The binder covered a patch of helices and loops on a phospholipase/carboxylesterase from Planctomycetia, a surface that mixed exposed hydrophobic side chains with polar groups and accessible backbone. All structures and binding effects described here were model predictions, not experimental findings.

Target sequence: MTSVPTATRQKIGSLNCIVVDGGQQPTVAVIICHGYGASLDDLAPLAGEWLTMLGDDASEFRFVFPDAPHSLAELGMPTARAWWPINMARLAQAVQANSFDDLHDETPPGIDEARAALDEVITETLAGMPTENPRLVLGGFSQGAMLTMDTTLRGTNEPPALLIQFSGTVICRSQWQDAAKDRLSKTKIFQSHGKIDPVLPFDSAVVLRDLLRMSGAKLEFHSFQGPHTIDGPSVEKVALMLADVLTQPSEEELDEELGEDLGDEVNQAGEAVSESHANDR

Starting binder sequence: DIFNERYPGNPGFEKETIEQKGDTATVRIVLNLEPGYDYIHTYEMTKQDDGDWDVKRLKVEREKVE

Co-folded model of the target and the binder:
């Protein structure tokens, strides 16, 4: 019998988190952020599903589900959390008016603080790993997808090996476009979106898809006949992609394999060599 | 049911009706995020040769709810 997964609640950085370990010596940290109006409990069951699908590889993984920092109790939702406030009426009106494109250009008030809080969770999670060079996976649903994209592009930690985008879209467009040129060359991305999503229109997912493709990131894009949700095939595909992280070359080796297409990791003066991080076996 | 959410627990919408005739379908979803108003999203969909459904038309109507 392999070890039984364990789940604990603990504070990491400034945020309460659920931590689910597949074994005692994980080499990959997977941090998954919930959407607006949910809480740290909402996506935590994905850890159990993924650990089951991972089988013998499950022991390599630690999952972390941070709780967003802001209560929505003042809106009558005492158990609901948010990373930053959303004017939901304005969002609904933009969808109705087919004017959603203007929202892609906006920088939500509060996103800088949310990114800083998630950066702390990433830093402390990686520092707490029992291995010397752990690999990072980030992802989220809806607002959490946008937060983890923003943190990958504009945060202080190295980009993840895998970035999971469940039902996200573009915000901070000019800033994301600028950062994506440099930040995504070593990141594989999974993106899923429902074709009949009434909250974030499917066309807004196409804007994200096109931004990511133009940046040179390795993107797996999955559309489905469904609303604002995560479908079963997405959960299954992510499990496969999690397993693939274990076999990915190190950051340095990936540069050598992709250097012809990603250009120019060449010996520029003063390249600060990021050490190779947690390798598969 | 295609609207059976697994995640998140509360997506902020209500499913309404699915009406299918052969290779066409109409799906209505009610978005009730703004207090006092419903946003009724009507998707007209067609089944493609590969078996997937595509949205051919979307209409959104805002209705006051007392």
């Amino acid at each position: 019998m392999t070890s039984v997964p364990t789940a604990t609640r603990q504070k990491i950085g400034s945020l309460n988190c659920i931590v689910v370990d597949g074994g005692q010596q994980p080499t990959v940290a997977v941090i998954i952020c919930h959407g607006y109006g949910a809480s740290l409990d909402d996506l935590a069951p994905l850890a159990g599903e993924w650990l089951t699908m991972l089988g013998d590889d499950a022991s390599e993984f630690r999952f972390v589900f941070p709780d967003a920092p802001h209560s929505l109790a003042e809106l009558g939702m005492p158990t609901a959390r948010a990373w930053w406030p959303i004017n939901m009426a304005r969002l609904a009106q933009a969808v109705q008016a087919n004017s959603f494109d203007d929202l892609h250009d906006e920088t939500p008030p509060g996103i800088d603080e949310a990114r800083a809080a998630l950066d702390e969770v990433i830093t402390e999670t990686l520092a707490g790993m029992p291995t010397e060079n752990p690999r990072l996976v980030l992802g989220g649903f809806s607002q959490g997808a946008m937060l983890t994209m923003d943190t990958t592009l504009r945060g202080t930690n190295e980009p993840p090996a895998l970035l999971i985008q469940f039902s996200g879209t573009v915000i901070c467009r000019s800033q994301w476009q600028d950062a994506a040129k440099d930040r995504l060359s070593k990141t594989k991305i999974f993106q899923s979106h429902g074709k009949i999503d009434p909250v974030l229109p499917f066309d807004s997912a196409v804007v994200l898809r096109d931004l990511l493709r133009m940046s040179g990131a390795k993107l797996e894009f999955h559309s489905f006949q469904g609303p604002h949700t995560i479908d079963g095939p997405s959960v299954e595909k992510v499990a496969l992609m999690l397993a693939d992280v274990l076999t990915q070359p190190s950051e340095e080796e990936l540069d050598e394999e992709l250097g012809e297409d990603l250009g120019d990791e060449v010996n520029q003066a003063g390249e600060a060599v990021s050490e190779s991080h947690a390798n598969d076996r | 049911d295609i609207f059976n959410e697994r995640y998140p627990g509360n997506p902020g919408f209500e499913k309404e009706t699915i009406e299918q005739k052969g290779d066409t379908a109409t799906v209505r979803i009610v978005l009730n995020l703004e207090p006092g108003y419903d946003y009724i999203h009507t998707y007209e969909m067609t089944k493609q040769d590969d078996g997937d459904w595509d949205v051919k038309r979307l209409k959104v109507e805002r209705e006051k709810v007392e």

In the 66-residue starting design, the sheet lay across target Ile196 and Pro198 and reached the helix spanning Met88 to Gln96. Binder Tyr7, in a loop, touched target Pro45, Leu46 and Ile230 and hydrogen-bonded to Glu49. Each variant was compared with the template, the best design up to that point. All substitutions were in the binder.

With Gly12→Phe, predicted binding stayed put. This loop position had made no lasting contact, and the new ring lay against target Tyr36 and Met88. Binder Asn4 gained a backbone hydrogen bond with target Gln225, while binder Phe13 lost target Pro227, so gains and losses may have cancelled. The starting design remained the template.

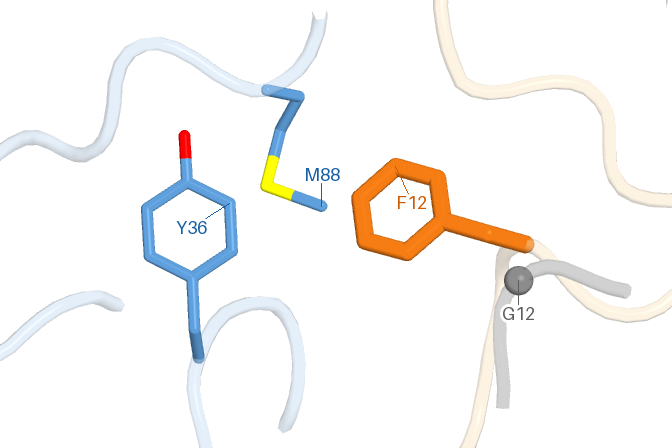
Gly12→Phe beside target Tyr36 and Met88, with the old residue in gray, the new side chain in orange and target residues in blue. Throughout, dashed lines are the polar contacts of just the one model drawn; the discussion ignores those that don't recur across predictions.

Ile29→Ala and Trp53→Tyr together were expected to lower affinity. In the second strand, Ile29 had covered target Ile196 and Pro198; in the fourth, Trp53 had formed backbone hydrogen bonds to target Lys195 and Gln225. The variant could not be placed reliably and was dropped. Alanine may have removed useful hydrophobic bulk, but the substitutions were not separated.

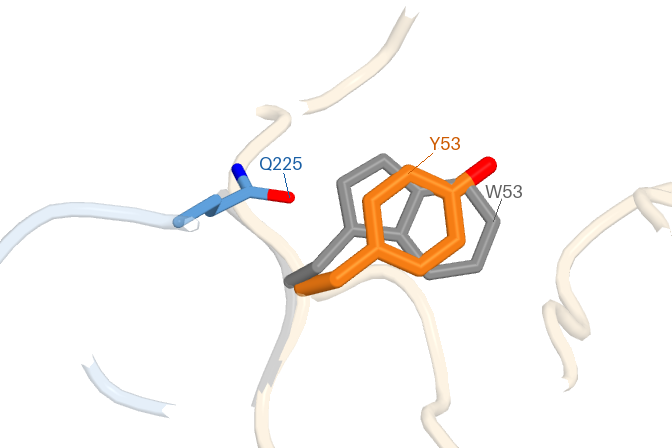
Trp53→Tyr near target Gln225.

The Arg62→His variant was predicted to bind the target worse and was set aside. Arg62, in the fourth strand, had only grazed target Gln93 and Gln96, and the shorter histidine grazed just Gln96. Elsewhere, binder Tyr7 lost its backbone hydrogen bond with target Ile230. The faint local contacts did little to explain the decline.

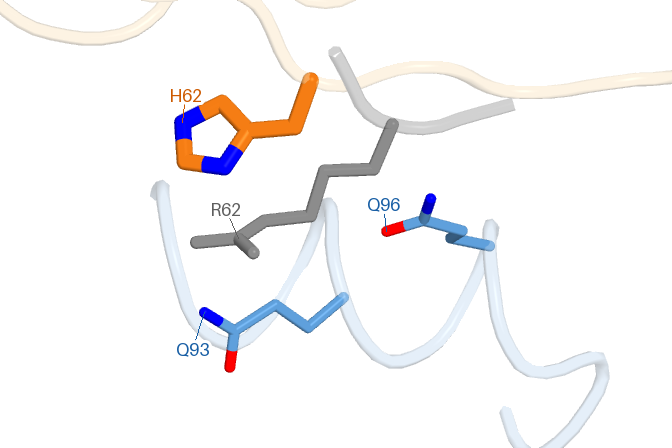
Arg62→His near target Gln93 and Gln96.

With Gly9→Phe and Trp53→Tyr, predicted binding went up. Loop residue Gly9 had brushed target Asp42, and phenylalanine extended this light contact to hydrophobic Leu43 and Phe141. Tyr53 kept the backbone hydrogen bond to target Gln225 but not to Lys195, and binder Phe13 and Ile29 lost target Pro227 and Ile196, respectively. These contacts did not clearly account for the gain or assign it to either substitution. Both entered the template.

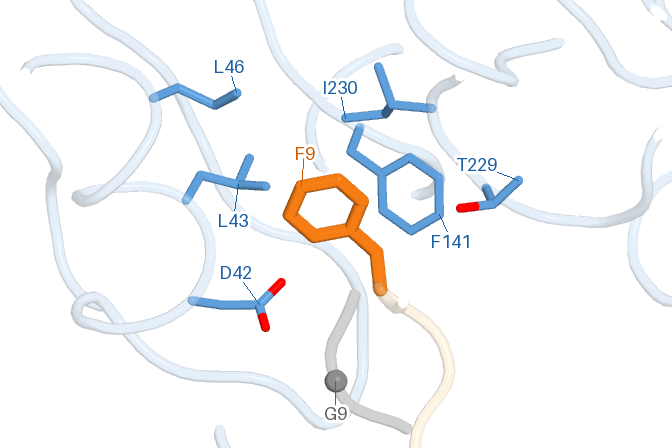
Gly9→Phe with target Asp42, Leu43, Phe141 and their neighbours.

Tyr7→Val and Tyr43→Gln were expected to lower affinity sharply. Tyr7 had hydrogen-bonded to target Glu49, lain against Ile230, Asp231 and Val235, and bonded through its backbone to Thr229 and Ile230. Tyr43, in the third strand, had both covered target Ile196 and hydrogen-bonded to its backbone. No dependable binding arrangement emerged, perhaps because neither replacement combined a broad ring with a polar tip. The template was unchanged.

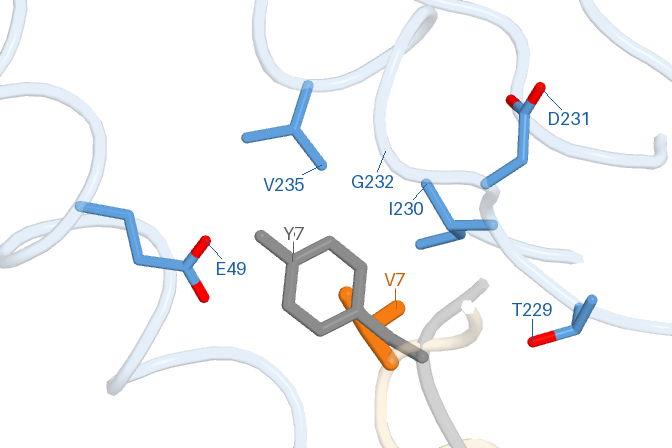
Tyr7→Val with target Glu49, Thr229, Ile230 and Val235.

The variant carrying Phe9→Tyr and Tyr43→Val was predicted to bind far worse and was discarded. Tyr9 left target Asp42, Leu43 and Phe141 and only skimmed Thr229. Val43 still touched target Ile196 but had no hydroxyl to bond with its backbone. Two variants lacking Tyr43 had now fared badly, suggesting that this hydrogen bond mattered, although each carried a second substitution.

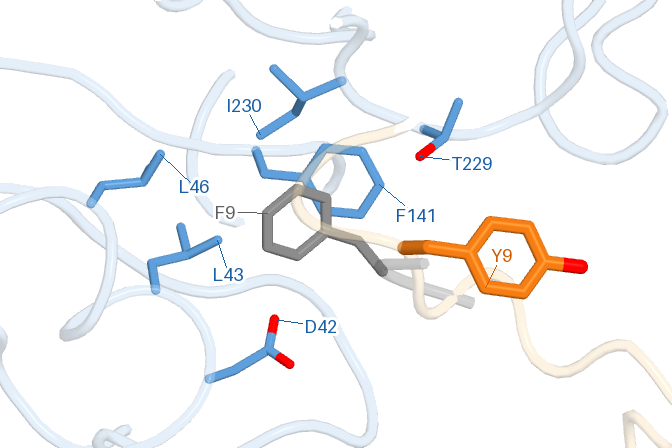
Phe9→Tyr with target Asp42, Leu43, Phe141 and Thr229.

With Gly12→Phe and Val65→Lys, predicted binding rose. Phe12 again met target Tyr36 and Met88, whose aromatic and sulfur-bearing side chains suit a phenyl ring, while position 65, in the terminal loop, stayed clear of the target. Binder Pro8 gained target Thr229, though binder Leu33 lost Met88. Phe12 supplied the only direct contacts of the pair, but it had been neutral in the starting design, so the newer background or Lys65 may have contributed. Both substitutions were carried forward.

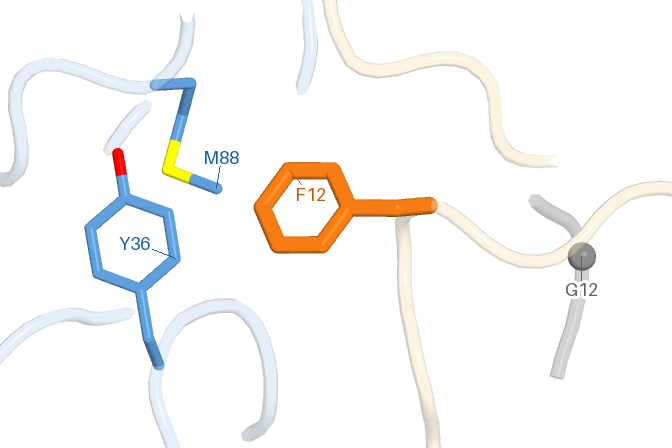
Gly12→Phe beside target Tyr36 and Met88, with the old binder laid onto the new pose.

Phe9→Leu and Tyr53→Trp were expected to reduce affinity. In this template, Phe9 rested against target Gly37 and Ala38, with a backbone hydrogen bond to Asp42. Leucine kept Ala38 and the bond but lost Gly37, possibly because a branched chain covers flat backbone less well than a ring. Trp53 preserved the backbone bond to target Gln225. Neither substitution was kept.

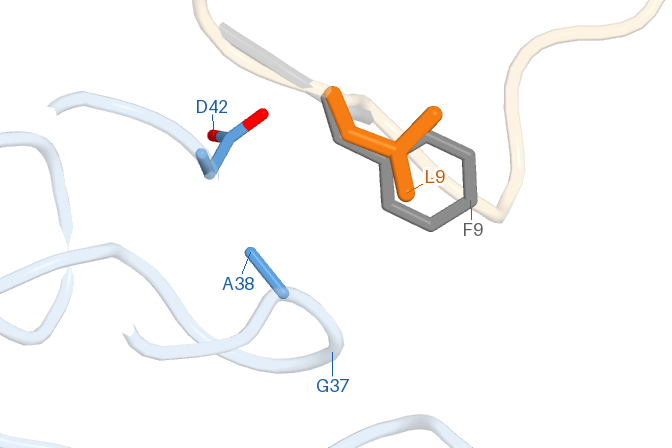
Phe9→Leu with target Gly37, Ala38 and Asp42.

The variant with Pro8→Phe and Tyr53→Trp was predicted to bind much worse and was not retained. Pro8 had nestled among target Leu43, Phe141, Thr229 and Ile230. Phenylalanine kept Leu43 and Ile230 but exchanged the others for Asp42 and Leu46, while Trp53 again bonded to Gln225. Since the preceding variant also carried Trp53 and declined less, losing the compact, loop-stiffening proline was probably costly.

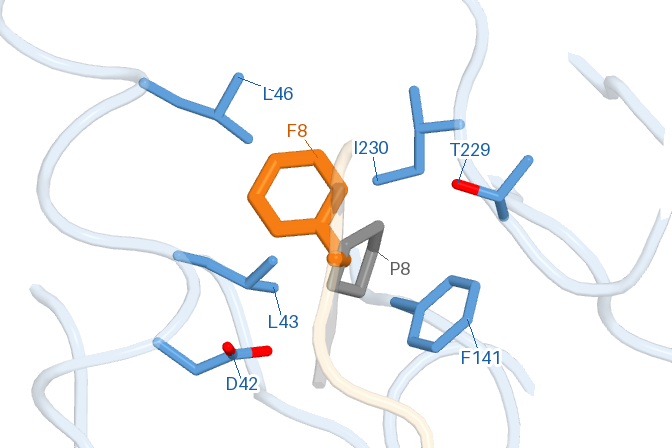
Pro8→Phe among target Asp42, Leu43, Leu46, Phe141, Thr229 and Ile230.

With Tyr7→Arg and Asp52→Leu, predicted binding held roughly steady, and the template stood. Tyr7 now lay only against target Thr229, a contact that weakened with arginine. Position 52, in the fourth strand, skimmed target Gln225 with either side chain. Tyr7 had already lost its Glu49 hydrogen bond in this template, which may explain why it could be replaced.

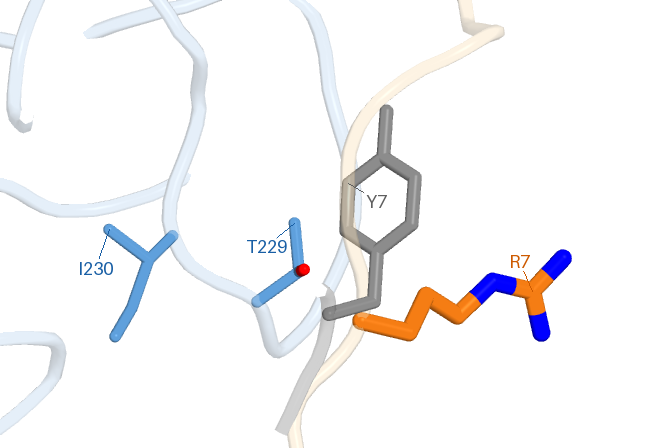
Tyr7→Arg near target Thr229 and Ile230.

Phe12→Leu and Tyr39→Met were expected to lower affinity greatly. Leu12 abandoned target Tyr36 and Met88 for Val199, and position 39, in the third strand, moved from target Ala92 to Gln96. Binder Pro8 also lost target Leu43, Thr229 and Ile230, despite new contacts from binder Glu5 and Arg6. Removing both rings may have unseated the loop, and the pair was rejected.

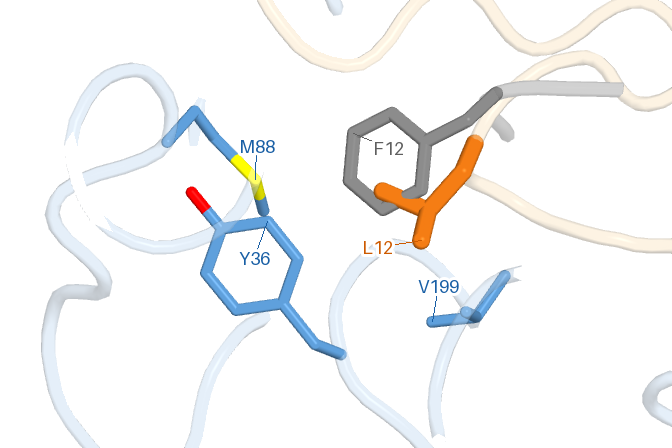
Phe12→Leu with target Tyr36, Met88 and Val199.

The variant with Phe9→Tyr and Asn10→Tyr was predicted to bind worse and was dropped. The binder shifted, and Tyr9 lost target Gly37, Ala38 and the hydrogen bond to Asp42. Loop residue Asn10 had grazed target Val199 and His228, whereas Tyr10 lay against Tyr36 and Phe141. Binder Phe12 lost Tyr36, suggesting competition between the rings, and binder His41 lost its hydrogen bond to the backbone of target Pro198.

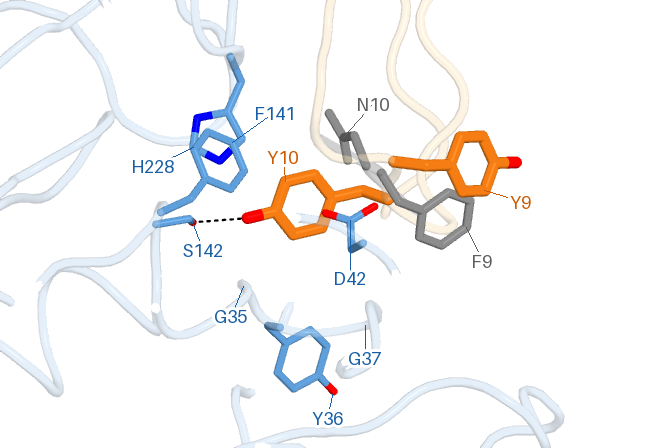
Phe9→Tyr and Asn10→Tyr with target Tyr36, Gly37, Asp42, Phe141 and His228.

With Phe9→Gly and Ile29→Gln, predicted binding fell steeply, and the template was kept. Glycine removed the ring that had covered target Gly37 and Ala38, and glutamine put a polar amide where Ile29 had met nonpolar target Pro198. The variant had no trustworthy placement, as when Ile29 was replaced before, though either substitution could have been responsible.

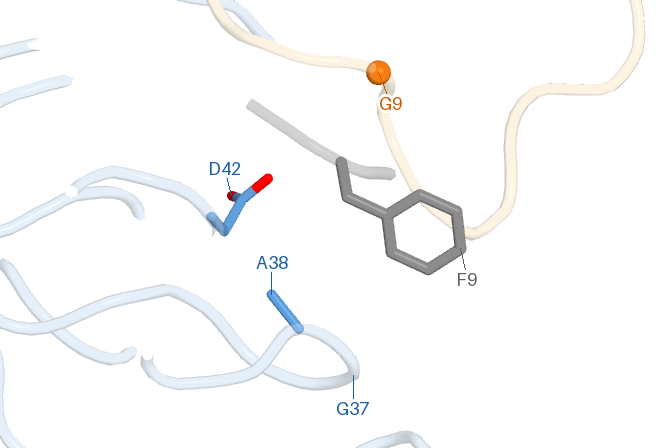
Phe9→Gly near target Gly37, Ala38 and Asp42, with the variant laid onto the earlier design's pose.

His41→Tyr was expected to raise affinity. His41, in the third strand, had touched target Val95 and Pro198 and hydrogen-bonded to the Pro198 backbone. Tyrosine kept both interactions with Pro198 but lost Val95, and the binder shifted. Binder Tyr7 gained target Pro45 and Glu49 and binder Phe12 gained Met77, while binder Pro8 lost Leu43 and Phe9 lost Gly37 and Ala38. The longer side chain may have reseated the binder more favorably. This lone substitution was adopted into the template.

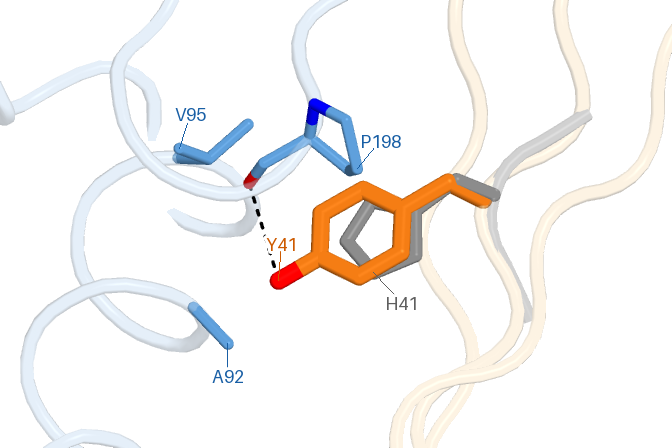
His41→Tyr with target Ala92, Val95 and Pro198.

The variant with Leu33→Trp and Tyr41→Leu was predicted to bind far worse and was discarded. Leu33, in the second strand, had fitted against target Met88 and Ala89, but bulkier tryptophan lay further along the helix at Ala92 and Val95. Leu41 touched target Pro198 without hydrogen-bonding to it. Binder Glu34 and Tyr39 also lost target Ala89. The missing hydroxyl and the added bulk were both plausible causes.

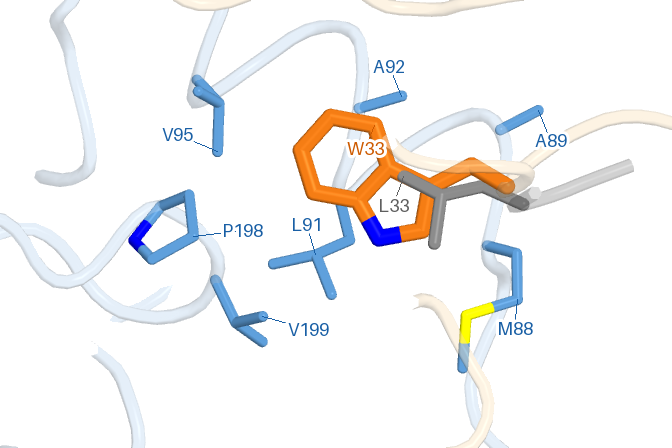
Leu33→Trp with target Met88, Ala89, Ala92 and Val95.

The best design overall carried Gly9→Phe, Gly12→Phe, His41→Tyr, Trp53→Tyr and Val65→Lys. It was predicted to bind far better than the starting design, with a confidently modelled interface.

Final binder sequence: DIFNERYPFNPFFEKETIEQKGDTATVRIVLNLEPGYDYIYTYEMTKQDDGDYDVKRLKVEREKKE

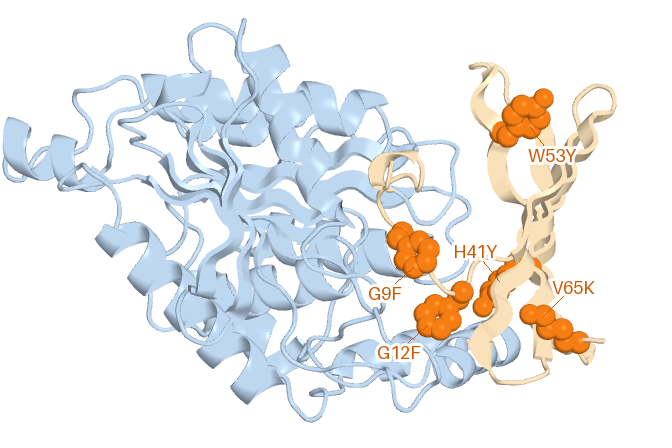
The final complex, with the target in pale blue, the binder in pale orange and side chains that differ from the start as orange spheres.

The predictions favored a sheet that covered target Ile196 and Pro198 with hydrophobic side chains, including binder Ile29, and reached the adjoining backbone with Tyr41 and Tyr43. Against the target helix at Met88 to Gln93, they favored binder Leu33 and Tyr39. In the binder loop, they favored compact Pro8 against target Phe141, Thr229 and Ile230, phenylalanine at position 9, and Phe12 against target Tyr36, Met77 and Met88. Binder Tyr7 hydrogen-bonded to target Glu49 in the final design, though arginine had been tolerated earlier. Only Tyr41 produced a predicted gain by itself, and most other preferences were inferred from paired substitutions. On that evidence, the changes to avoid were small or polar residues at binder position 29, added bulk at 8, 10 or 33, histidine at 62, replacement of the rings at 9, 12 or 39, and side chains at 41 or 43 that no longer hydrogen-bonded to the target backbone.